Biochemist: What surface does this nanobody cover? The target is an archaeal DNA-directed RNA polymerase, possibly just one domain of it.

Target: MGELSKTLIEQYFKENSLVKASVDSFNAFIDVELQKIVEENRDIEPTIIPSNVDEFKIRLEKIWVTKPEITEADGSTRAVYPMEARLRRISYAAPMYLEVSAYINGVQRETFKTQIGSVPVMLHSKYCHLSGMKREELIKVGEDPDDPGGYFIINGTERIIVNIEDLASNRFMVEEASTGTSEFVGKIFSESGSYKIPHQF

Starting nanobody: EVQLVESGGGVVQPGGSLRLSCAASGSTFNIIKMAWYRQAPGKQRELVALISRSGSTASADSVKGRFTISRVNAKDTVYLQMNSLRPEDTALYYCYMRISREDSKESYWGQGTLVTVSS

Backbone model:
């Protein structure tokens, strides 16, 4: 093995070390930093209270991300894999959920979860479908089995850098998945750009 | 901009051979992967074989021993030698190349070349 071959081998291992650091940083962002944001903003008193209520408070309980999925034309959802995202020129992104509790006159009334947005998922991170796949499984889903990941697919394009802070900004919108609380939750998360959502709390 | 042009598709009888080629033009600095995918009617596009810059290869089990991928880096060209062809190999074959840029990796696809295996 000549000097050039040794140099190329050393460069390869340096590059793979950088990918692992990126994956670890993304995993920590989802697992730790998002939850810290929830804890820092845990108790919220909305500015609009129903007329028959003396006190109304929202507590943010937890935030989490599942794995990348796509909504079909019929409204159903299914897993999406990176090669499909590239081919269809869509983003490889997972839904983000927030669990909240409503307190009315000091009494906890209900806890509910709602999808507050989507987050691009770093390939081979904990939240990527490819994580843990064997070489043959990667080939079957159209992936290079030697691709270490550490990047995102945004509108079909592979991007190394994504501004993760924009994903956690107060521009998140809350959609009700069940009855009862949408107007109040929507106001909590979009206060600076507020508009009324035609739902009851 | 990068353009990929495939050639070599056609009609062949079972047991026959074809050699596909694909040449890249444009801003082709640092092509890190070259590959062939195929898509049969009504099916999703599947990986057939890929080759890295260093010559390391991977291929689908269905084509192992029959298909050989190769590349010529100086010509920005990838080849697929297809031997012992079967009717189930009938598909539109797409060239794929992945190019590393300063802050992104870009994927490029050819238009596809049709391979038909029939008696």

Structural biologist: It covers a helical patch bearing Met83 and Leu87, an acidic loop around Asp144, and a strand carrying Glu158. Numbering is sequential along each chain, with no antibody scheme. All the structures and binding effects here are computed, not measured.

Biochemist: The first round changes the binder's Ser107, in CDR3, to aspartate. What happens with Ser107Asp?

Structural biologist: The serine only grazes the target's Arg86 and Glu158. The change brings a large predicted loss, and the model finds no reliable binding pose. Repulsion from Glu158 may outweigh any attraction to Arg86.

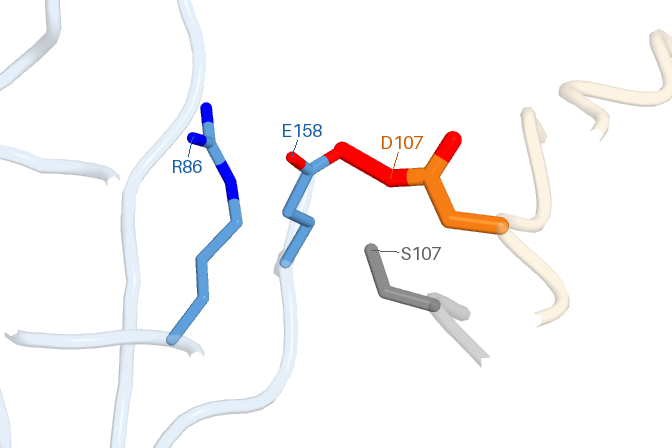
Ser107Asp near target Arg86 and Glu158, with the old side chain gray, the new one orange and target residues blue. The close-ups each come from a single predicted structure, whose polar contacts are dashed; the text goes by what most predictions agree on, which may be fewer bonds.

Biochemist: What about Tyr96Lys, also in CDR3?

Structural biologist: Tyr96 lightly brushes the target's Glu158. Lysine comes out far behind in the prediction, with no dependable pose. So faint a contact hardly explains that; perhaps the ring supports the binder's own structure.

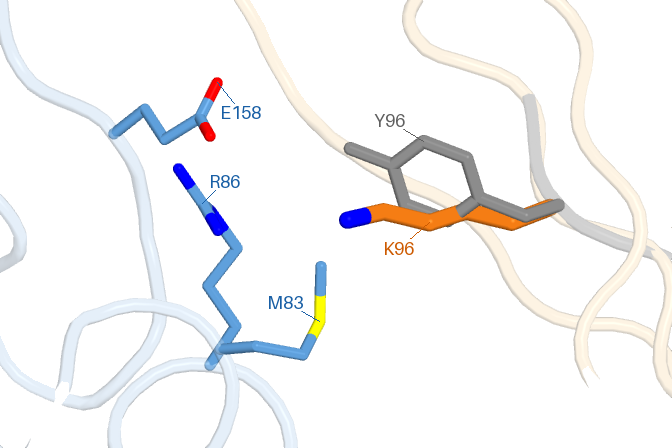
Tyr96Lys, laid onto the parent's pose, with target Met83, Arg86 and Glu158.

Biochemist: And Leu50Phe, in CDR2?

Structural biologist: Leu50 rests against Asp144 in the target's acidic loop. Predicted affinity falls sharply, and the placement of the binder becomes uncertain. A rigid aromatic ring may not fit where leucine does.

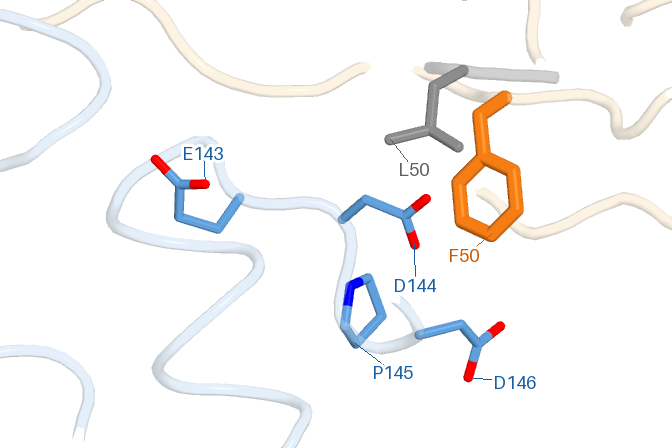
Leu50Phe beside target Glu143, Asp144, Pro145 and Asp146.

Biochemist: How does Leu50Gly fare?

Structural biologist: This removes the side chain lying against Asp144. It is expected to be a much weaker binder, again without a settled pose. Glycine probably leaves a gap and loosens the local backbone.

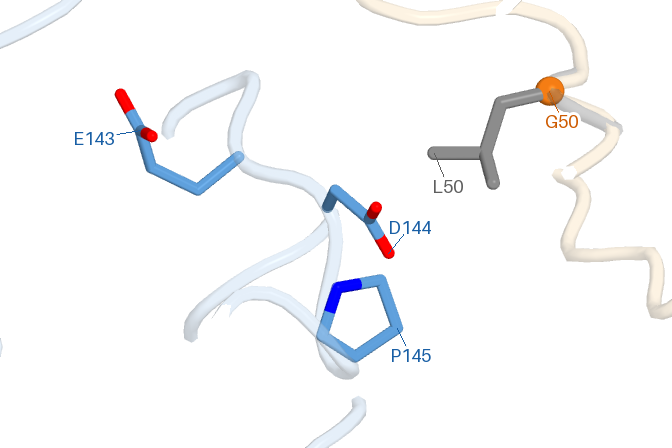
Leu50Gly, laid onto the parent's pose, with target Glu143, Asp144 and Pro145.

Biochemist: And Leu50Asn?

Structural biologist: Asparagine puts a polar group of roughly similar size at that Asp144 contact. The predicted loss is large, and no convincing pose emerges. Together, the three substitutions suggest that both leucine's shape and its nonpolar character matter.

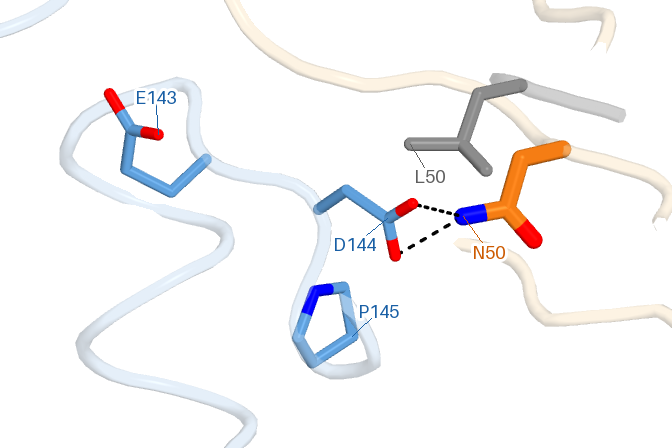
Leu50Asn next to target Glu143, Asp144 and Pro145.

Biochemist: What does Lys105Arg do in CDR3?

Structural biologist: Lys105 lies against the target's Glu158, and their backbones share a hydrogen bond. Arginine comes out far ahead in the prediction, so this becomes the parent. It keeps those contacts and also reaches the target's Ile160. Its broad, flat guanidinium group plausibly covers more surface while keeping a positive charge near the acid. Meanwhile, binder Arg98 loses its packing against target Tyr151 and sits close to the like charge of target Arg86.

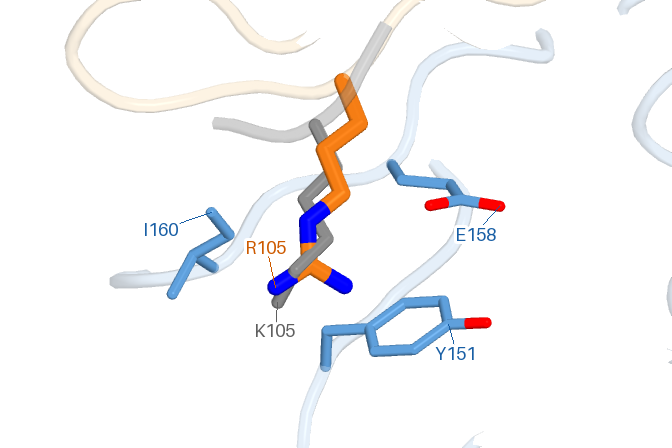
Lys105Arg with target Tyr151, Glu158 and Ile160.

Biochemist: On that parent, what about Tyr96Ile?

Structural biologist: Here the tyrosine skims the target's Met83 and Arg86. Predicted affinity falls. Isoleucine makes no lasting contact with the target. Since neither lysine nor isoleucine substitutes well, I infer that the aromatic ring fills a space or braces nearby residues.

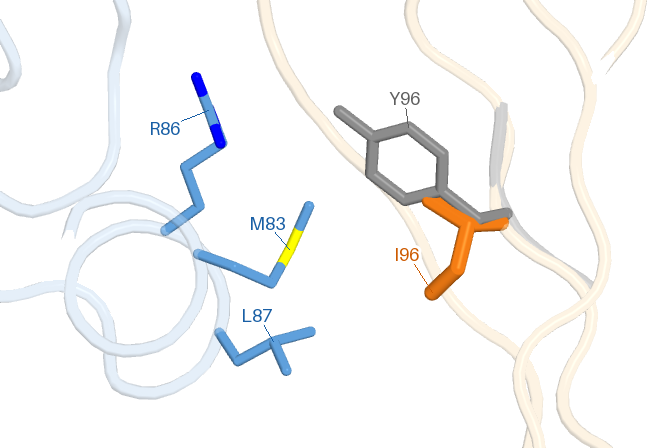
Tyr96Ile near target Met83, Arg86 and Leu87.

Biochemist: How about Lys33Tyr, in CDR1?

Structural biologist: Lys33 presses against the target's Asp144 and forms a salt bridge with it. The variant is expected to be a far weaker binder. Tyrosine still lies against Asp144 but cannot pair with its charge, so the salt bridge is probably what counts.

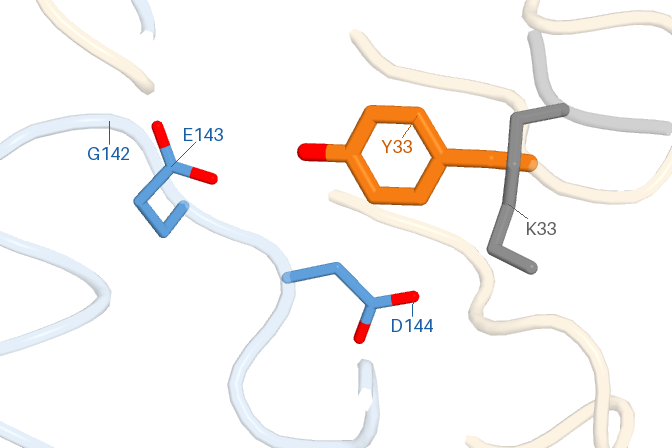
Lys33Tyr beside target Gly142, Glu143 and Asp144.

Biochemist: What happens with Arg105Gln?

Structural biologist: Arg105 has the backbone hydrogen bond to Glu158 and lies against both Glu158 and Ile160. Glutamine gives a large predicted loss and no trustworthy pose. Its backbone could make the same bond, which points to the side chain's charge and reach as the likely difference.

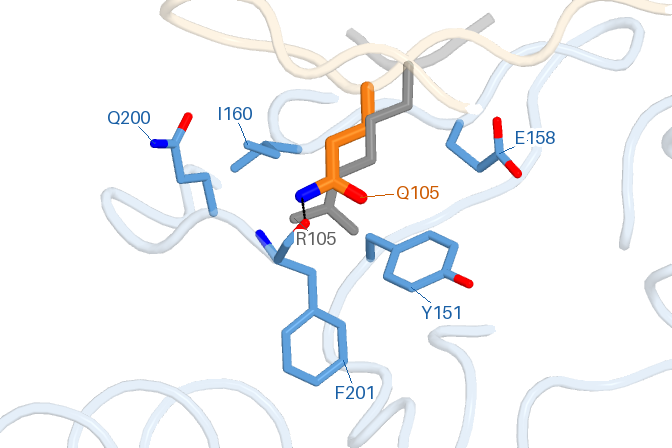
Arg105Gln with target Tyr151, Glu158, Ile160, Gln200 and Phe201.

Biochemist: And its neighbor, with Glu106Lys?

Structural biologist: Glu106 leans on the target's Thr157. Predicted affinity is essentially unchanged, and the parent stays. Lysine leans on Thr157 too, suggesting that either long side chain can supply this contact, whatever its charge.

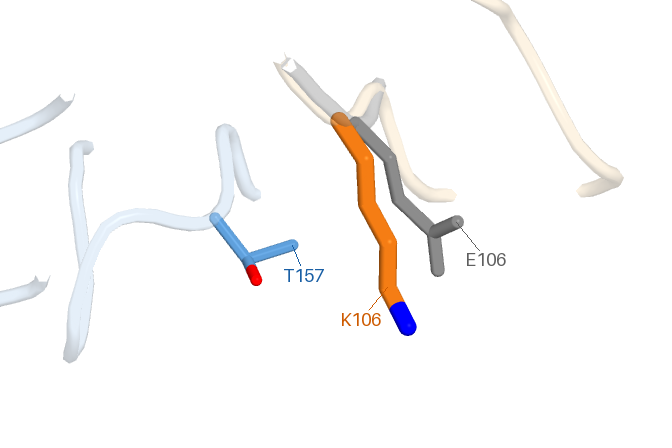
Glu106Lys against target Thr157.

Biochemist: What does the Ser107Thr round show?

Structural biologist: In this parent, Ser107 just brushes the target's Arg86. Threonine comes out behind in the prediction. It grazes Glu158 instead, which does little to explain the result. Aspartate and threonine are both larger than serine, so room may be limited.

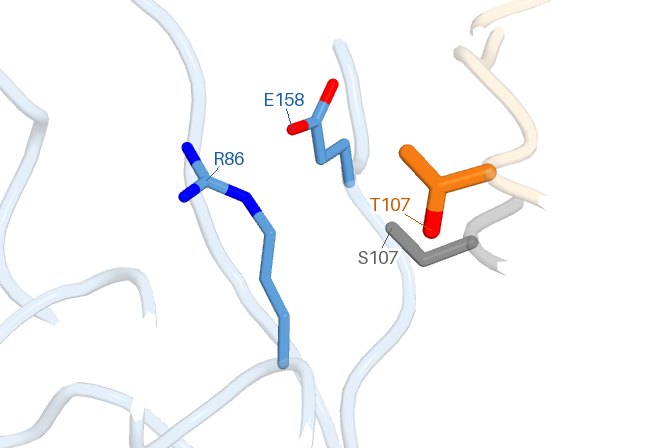
Ser107Thr near target Arg86 and Glu158.

Biochemist: What about Ser52Asn, in CDR2?

Structural biologist: Ser52 has no persistent contact with the target. The change is a predicted gain and joins Lys105Arg in the parent. Asparagine forms a hydrogen bond to the target's Asp144. Its longer reach probably lets it donate to an acid that serine misses in this pose.

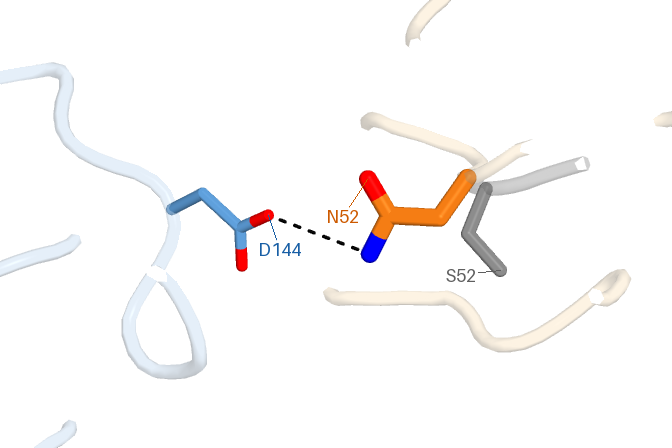
Ser52Asn beside target Asp144.

Biochemist: How does Arg98Asn fare in CDR3?

Structural biologist: Arg98 forms salt bridges with the target's Asp147 and Glu158 and lies against Glu158, but it is also near the positive Arg86. Predicted affinity rises, and the change is carried forward. Asn98 only grazes Glu158, and the interface rearranges. Binder Lys33 gains a salt bridge to Asp147, Thr57 makes a backbone hydrogen bond to target Arg135, and Ala58 settles against target Ile139. Binder Asn52 loses its bond to Asp144, and Arg105 loses a contact with Tyr151. Relief of repulsion, along with this resettling, may outweigh the lost salt bridges.

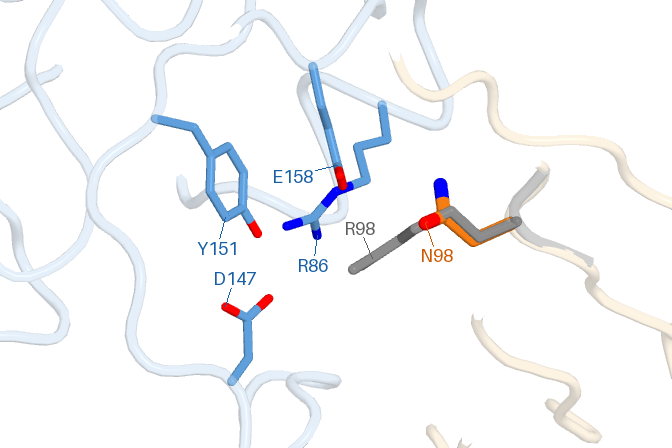
Arg98Asn among target Arg86, Asp147, Tyr151 and Glu158.

Biochemist: What if position 52 goes back, with Asn52Ser?

Structural biologist: Asn52 now only skims the target's Asp144 and Asp146. The two designs come out about level in the prediction, so the parent keeps asparagine. Serine has no stable contact, and the Thr57–Arg135 and Ala58–Ile139 contacts disappear at no evident cost. Asparagine's earlier advantage probably depended on the hydrogen bond it has since lost.

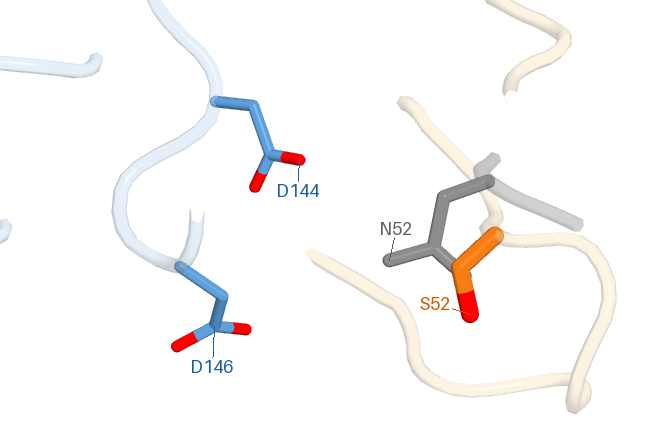
Asn52Ser near target Asp144 and Asp146.

Biochemist: And Asp103Trp, in CDR3?

Structural biologist: Asp103 lightly touches the target's Glu158, Arg159 and Ile160. There is no clear predicted gain or loss, and the change is not kept. Tryptophan forms a backbone-to-backbone hydrogen bond with Ile160. That bond does not use the ring, which seems to add little.

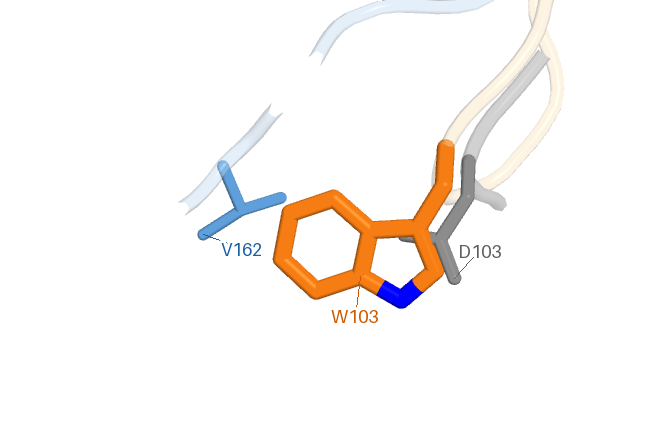
Asp103Trp with target Val162.

Biochemist: Which design is best overall?

Structural biologist: The one carrying Ser52Asn/Arg98Asn/Lys105Arg. It is expected to be a much stronger binder than the starting nanobody, and its interface is modelled with confidence.

Final nanobody: EVQLVESGGGVVQPGGSLRLSCAASGSTFNIIKMAWYRQAPGKQRELVALINRSGSTASADSVKGRFTISRVNAKDTVYLQMNSLRPEDTALYYCYMNISREDSRESYWGQGTLVTVSS

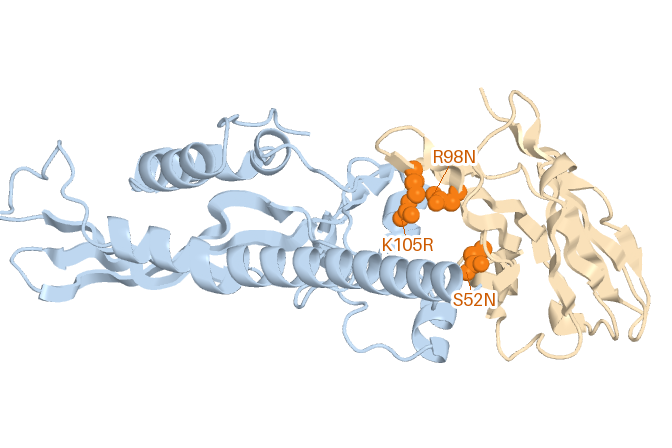
The whole final complex, with the target pale blue, the binder pale orange and the side chains that differ from the start as orange spheres.

Biochemist: So what does this target want from a binder?

Structural biologist: The predictions favor well-placed positive charges facing its acids. Binder Lys33 pairs with Asp144 and Asp147, while Arg105 pairs with Glu158 and also binds it through the backbone. They favor leucine at binder position 50, tyrosine at 96, serine at 107, and neutral asparagine over arginine at 98, near the target's Arg86.

The framework contributes too, though no round changes it. Binder Tyr37, Arg45 and Trp109 cover the Met83 and Leu87 patch, Leu47 meets Ile139 and Gly142, and Tyr37 hydrogen-bonds to the Gly142 backbone.

Positions 103 and 106 look tolerant, even though Glu106 pairs with target Arg89 in the final model, and asparagine at 52 seems to help only when it bonds to Asp144. The predictions argue against removing the charge at 33 or 105, altering the size or polarity of Leu50, losing the ring at 96, or enlarging Ser107.